User: What is the target, and where is the site?

Expert: It is a sliding clamp, a ring protein that holds polymerase on DNA. The site combines hydrophobic strand residues with lysine-rich loops. Structures and outcomes here are computed, not measured: each effect comes from comparing predicted interfaces.

User: Here is the target: MKLSKDTVALFKNFAGINSNLLIKSGNKISTISGAKNVMSDSTVMETFPAEFGIYDLNEFLGAMSLFDDPELDFTEKYVTIKDGGNSIRYFAAEPTVLTVPTKPIVFPASDIDFTLTSAMLQMIQKTASVLRSSDLSIVGDGSTITAVVGDKKNVSGNSYNTILGTTDKAFKVNLKVENLKMLIGDYFVSISSKKISRFKASTGDLVYYVAVEADSTFDA

And the starting helical minibinder: VSAFEELAAELQDLAEENEEFREAFEEFKKALKKLAKAKDDDDLDDALDEFDEALTSLLFNFYIFVNADDDDGQEDKMALLEKLQDLYEEQ

The two are predicted to dock like this:
Amino acid sequence: MKLSKDTVALFKNFAGINSNLLIKSGNKISTISGAKNVMSDSTVMETFPAEFGIYDLNEFLGAMSLFDDPELDFTEKYVTIKDGGNSIRYFAAEPTVLTVPTKPIVFPASDIDFTLTSAMLQMIQKTASVLRSSDLSIVGDGSTITAVVGDKKNVSGNSYNTILGTTDKAFKVNLKVENLKMLIGDYFVSISSKKISRFKASTGDLVYYVAVEADSTFDA
Amino acid sequence: VSAFEELAAELQDLAEENEEFREAFEEFKKALKKLAKAKDDDDLDDALDEFDEALTSLLFNFYIFVNADDDDGQEDKMALLEKLQDLYEEQ
């Protein structure tokens, strides 16, 4: 079988979340960060024939990148990565040594919803880097939802601010910018007052779940 | 602090059922103990930061490892989570 460019891009993104990946039979992949504060799942266009554990996903992707048009031939114990007369035998890792998601998340009722465009997401990341800021706050003042990149504990610090939408609720949701590990794109964002967030890609079924910081506040 | 310690005892059964949730729970208990022992301003600031991080992780790991679609006890587990969040907001 051959992996599409979209699937390879998703594997590269997941490698930035966790070096481990457990491929299961079917067309779904998932990952969880080592710190267990980011989780993601998606379908892909390929159907994998069996379970296959990868301990070092960057090494696996590196092996694929040695070939212009790699073809994968899965067995229970290894995958053969081949192009013409050249091949690599890449052995599976035991699932028990991998840090992987065990269950799908049941997302509670959403309290805050807005769209985050690719341009907004890129500006948040870029601004956090330029300002050396770790916090993204999603602030509702009873009429407007504002994204604020800065230091959540220093109101006199430098900040980036952009309008995301409208709300009749008051809240301050704190996220760590380092946990915004999603593939660049447009997202439908849902945040629960029970302190979990969901970033659903506008196309397909790629989803990221990101920890909401405990110091977030929600008006009842 | 003692309100969180009482709630930690209620969460113990969930931690015994879920190995991955237990890791977050143990880190939460460590952070809570460090907070209770803090004696000067620098120690207190560090302990509060660690407690906030541990609680953030505990809440998120509840969703990853404890919360399941077909678990009949899920309403009871969600009530424990809500109690934890309410205690934090009261502090």

Does E82A make the binder less effective?

Expert: No, it is predicted to be about equally effective. Binder E82, on helix 4, forms a salt bridge with target K194, which alanine hardly reaches. That bridge seems dispensable, and the parent stays.

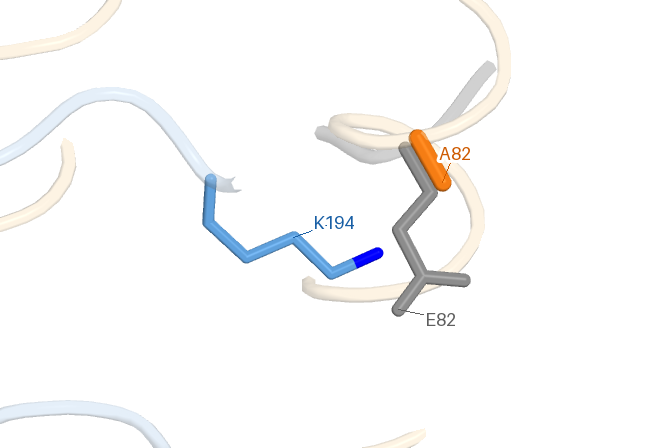
E82A beside target K194, with the old side chain gray, the new one orange and target residues blue. The close-ups each come from a single predicted structure, whose polar contacts are dashed; a bond that most other predictions lack is treated as absent in the text.

User: What is the net effect of M78F+Q85L+Y88W?

Expert: Essentially none is predicted, so the parent stays. On helix 4, F78 largely loses contact with target K194, while L85 trades a backbone hydrogen bond there for packing against both K194 and K195. W88 gains a hydrogen bond to target A214 but leaves D215. Gains and losses may cancel.

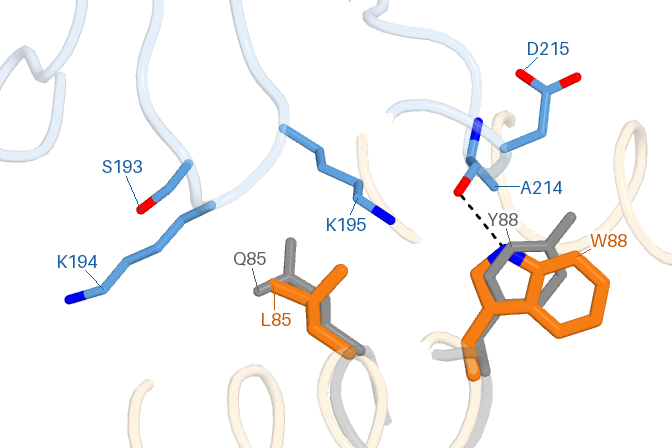
Y88W and Q85L with target K194, K195, A214 and D215.

User: Would F65P+A68K+G73N improve on the parent?

Expert: No, it is a predicted setback. Position 65 shifts from target K36 to K103, K68 barely meets K103, and position 73 stays off the interface. Binder N61 and N67 lose their hydrogen bonds to the target backbone. Proline may distort helix 3, though no swap is isolated.

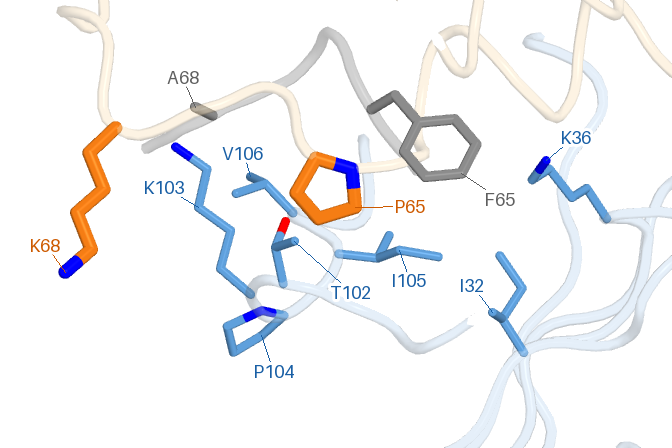
F65P and A68K near target K36, K103 and V106.

User: Does A68N favour binding or disfavour it?

Expert: Neither, the model suggests. Asparagine rests against target K103 as alanine does, adding no hydrogen bond. The parent keeps alanine.

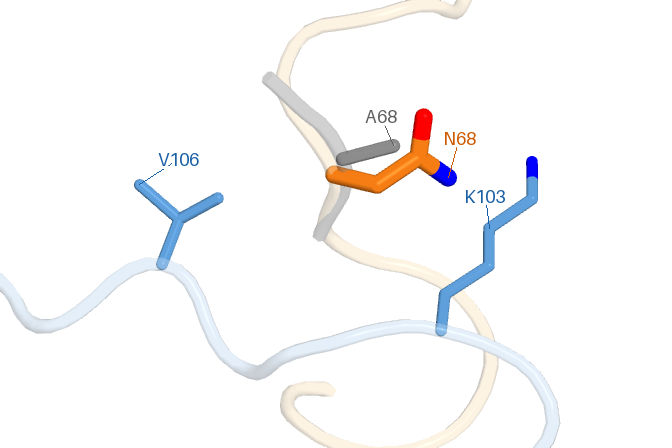
A68N with target K103 and V106.

User: Will E23D let the binder engage more strongly?

Expert: No, about as strongly in the prediction. Either acid on helix 2 makes the salt bridge with target K36, so length seems unimportant here. E23 stays.

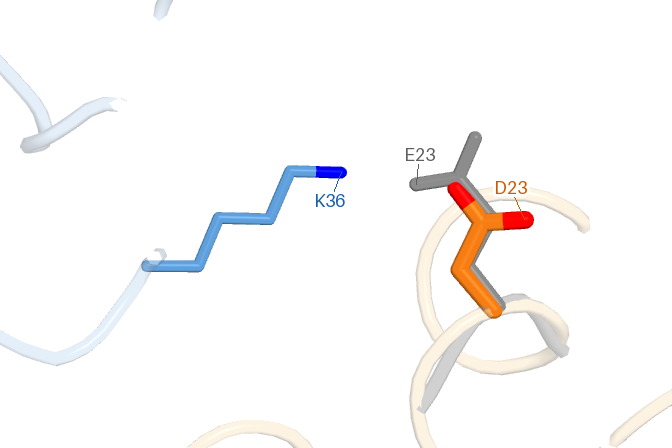
E23D beside target K36.

User: Does Y63T+N67E+Q85L make the binder less effective?

Expert: No, it is predicted to be more effective, and becomes the parent. On helix 3, the smaller T63 gives up target I196 but keeps P108 and the hydrogen bond to K194's backbone. E67 exchanges a hydrogen bond to target V106 for packing on V106 and P108, plus a salt bridge with K194. L85 lies against that lysine and K195, and binder E20 picks up target K36 and T102. Pairing the lysine's charge while covering its hydrocarbon stem may help, but the swaps share the credit.

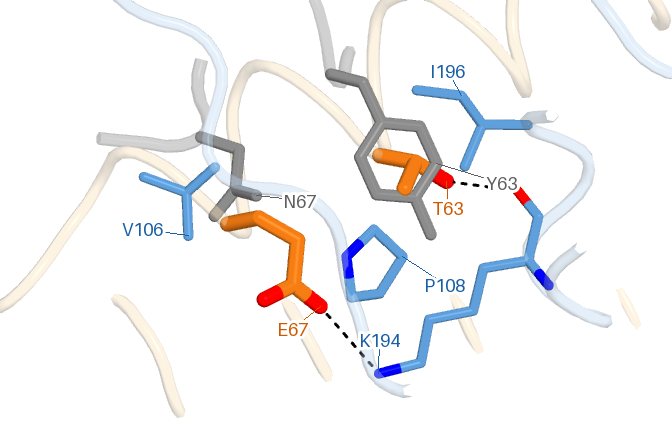
Y63T and N67E among target V106, P108, K194 and I196.

User: What is the net effect of E20S+T56L+L85D?

Expert: A large predicted loss, with no reliable placement of the binder. In the parent, E20 hydrogen-bonds to target T102, T56 to A214's backbone, and L85 packs along K194 and K195. Serine has less reach, leucine lacks a hydroxyl and aspartate is poor at hydrophobic packing, so any could contribute.

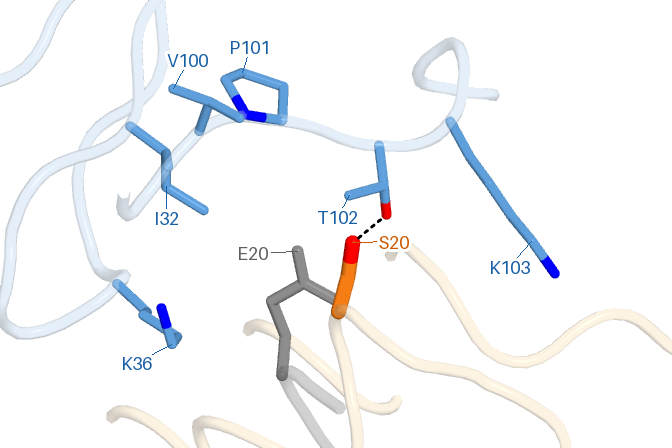
E20S with target K36, T102 and neighbouring residues.

User: Would D69A improve on the parent?

Expert: No, it is a large predicted setback. Binder D69, in the loop after helix 3, has no steady target contact, and alanine only grazes target K103. Elsewhere, T63 loses packing on target K194, E67 on P108 and E20 on K36. The aspartate may support the loop's shape, but its own contacts don't explain the drop.

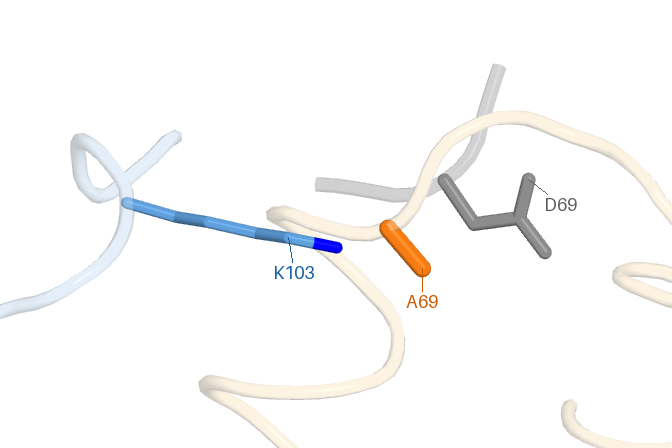
D69A near target K103.

User: Does D13E+N18Y+E20D favour binding or disfavour it?

Expert: It strongly disfavours predicted binding. Position 13 stays off the target, and 18 still just brushes target K103. D20 keeps a hydrogen bond to target T102 but loses the one to its backbone, along with K36 contact. Binder E67 also stops packing on target V106 and P108. Which swap is responsible is unclear.

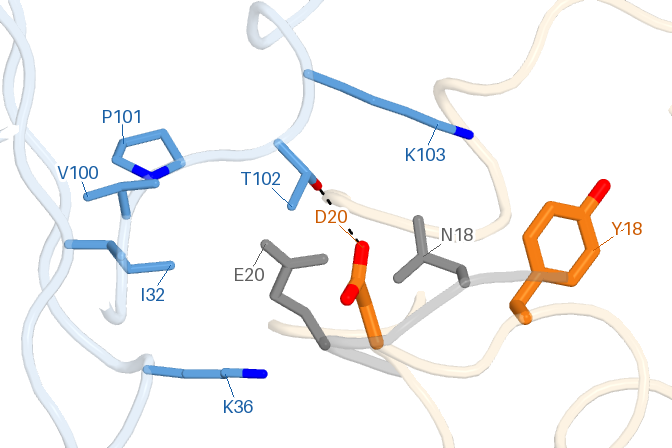
E20D and N18Y near target K36, T102 and K103.

User: Will I64T let the binder engage more strongly?

Expert: No, less strongly in the model. Binder I64, on helix 3, packs against target M39 and I196, which threonine scarcely touches. A smaller, polar side chain probably leaves this hydrophobic patch underfilled.

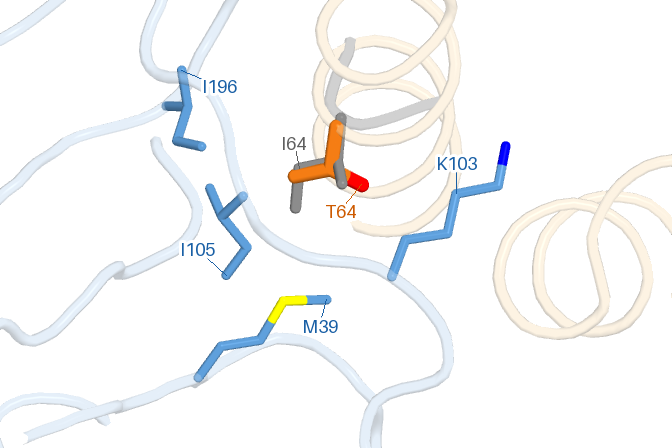
I64T facing target M39, I105 and I196.

User: Does N61Q make the binder less effective?

Expert: No, it is predicted to be more effective, and becomes the parent. On helix 3, glutamine keeps the hydrogen bond to target K36's backbone and adds packing against that residue, plausibly through its extra methylene. Binder S57 gains a hydrogen bond to target A35, E20 moves from K36 to I32, and I64 loses M39.

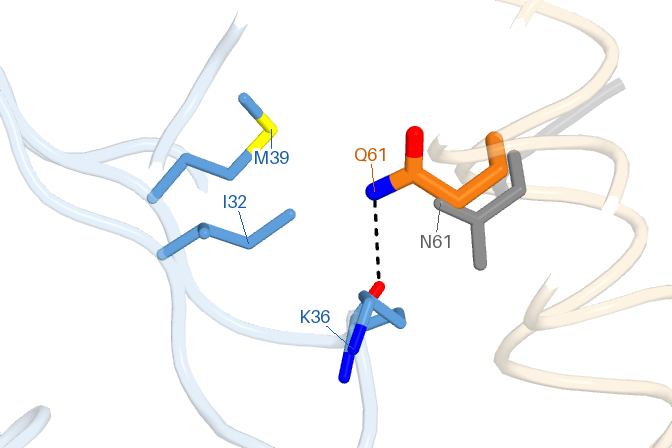
N61Q with target I32, K36 and M39.

User: What is the net effect of D52E+A68Q+L81Q?

Expert: No real change is predicted, so the parent stays. E52 brings like charge near target D215, Q68 settles against K103, and position 81 still only skims K194. That lysine's salt bridge passes from binder E67 to E82, which may be a roughly even trade.

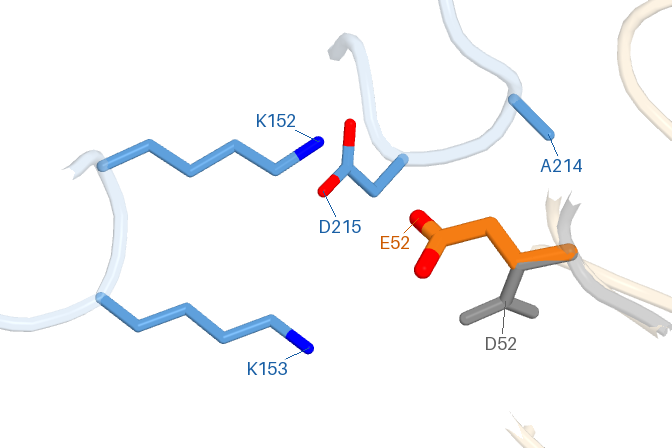
D52E near target K153, A214 and D215.

User: Would E20N improve on the parent?

Expert: No, it is a lateral change in the prediction, and E20 stays. Asparagine keeps the contacts with target I32 and T102, adding P101 packing and a hydrogen bond to V100's backbone. Hydrogen bonding may matter more here than charge.

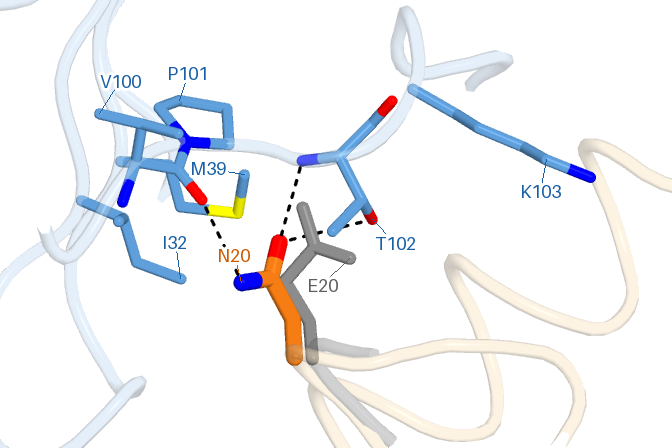
E20N with target I32, V100, P101 and T102.

User: Does M78F alone favour binding or disfavour it?

Expert: It disfavours binding in the model. Both side chains lie against target K194, so the contacts don't explain it. Flexible methionine may fit better than a rigid ring, although the earlier candidate containing F78, with other swaps and another parent, comes out level.

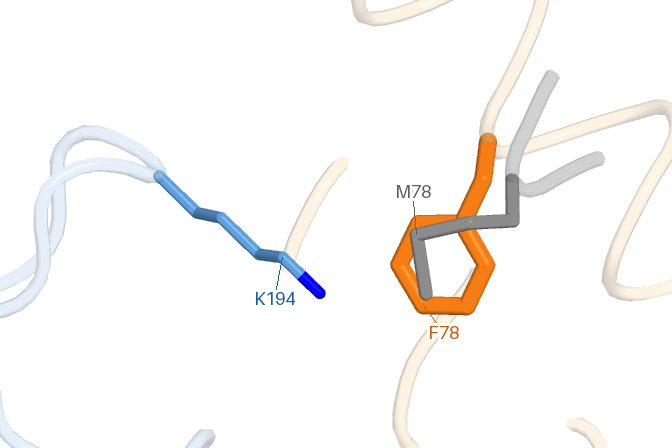
M78F beside target K194.

User: Will F60M+E67D+E82M let the binder engage more strongly?

Expert: No, the prediction is weaker binding. Binder F60 sits among target M39, I196, Y209, V210 and A211; methionine keeps these but loses K36. D67 retains the salt bridge with target K194 but loses V106, and position 82 makes no steady contact. Thinner packing at 60 or 67 could be the cause.

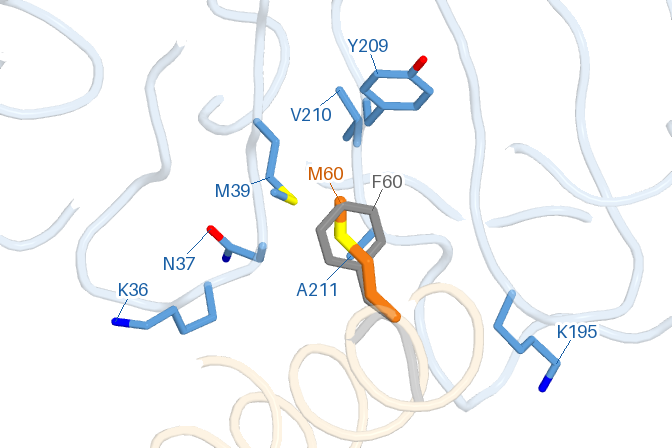
F60M among target K36, M39, Y209, V210 and A211.

User: Does E6R+L81M+L84V make the binder less effective?

Expert: Yes, it is predicted to be less effective. Positions 6 and 84 are off the interface, and 81 loses its faint touch on target K194. Binder L85 also loses target K195, perhaps because helix 4 sits differently.

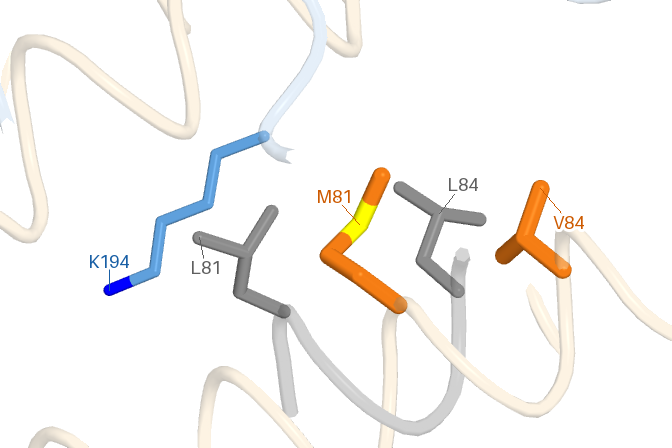
L81M and L84V near target K194.

User: What is the net effect of E53D?

Expert: No net effect is predicted, and the parent stays. Binder E53, on helix 3, has no steady target contact. Aspartate sits near the like-charged target E213, apparently at little cost.

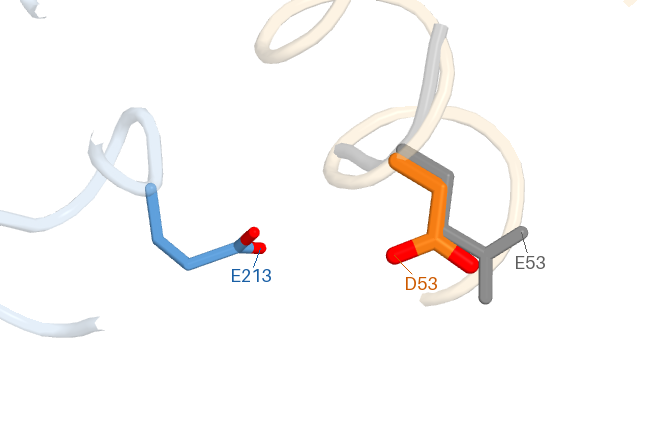
E53D near target E213.

User: Which design is best overall?

Expert: The one carrying N61Q+Y63T+N67E+Q85L, predicted to bind far better than the start, with a confidently modelled interface.

Its sequence is: VSAFEELAAELQDLAEENEEFREAFEEFKKALKKLAKAKDDDDLDDALDEFDEALTSLLFQFTIFVEADDDDGQEDKMALLEKLLDLYEEQ

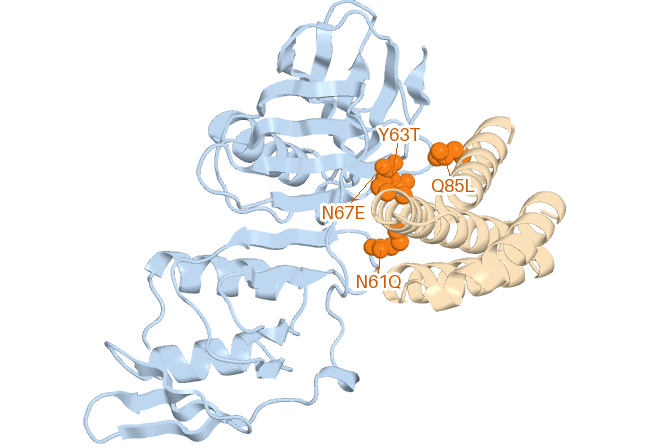
The final complex, with the target pale blue, the binder pale orange and side chains that differ from the start as orange spheres.

User: What does this target want from a binder?

Expert: The predictions favour a helix that lays large hydrophobic side chains, F60 and I64, on the patch around target I196, with glutamine at 61 both hydrogen-bonding to and packing against target K36. Around target K194 they favour flexible M78 and, as a group, small polar T63, acidic E67 and hydrophobic L85.

At the edges, the preferred design has a hydrogen-bonding glutamate at 20 facing target T102, where asparagine also serves, and an acid of either length at 23 facing target K36. It keeps T56 bonded to the target backbone, though that residue is never tested alone.

The single swaps argue against threonine at 64, phenylalanine at 78 and alanine in place of D69, even though that aspartate has no steady target contact. Proline within helix 3 and aspartate at 85 are suspect, but appear only alongside other swaps.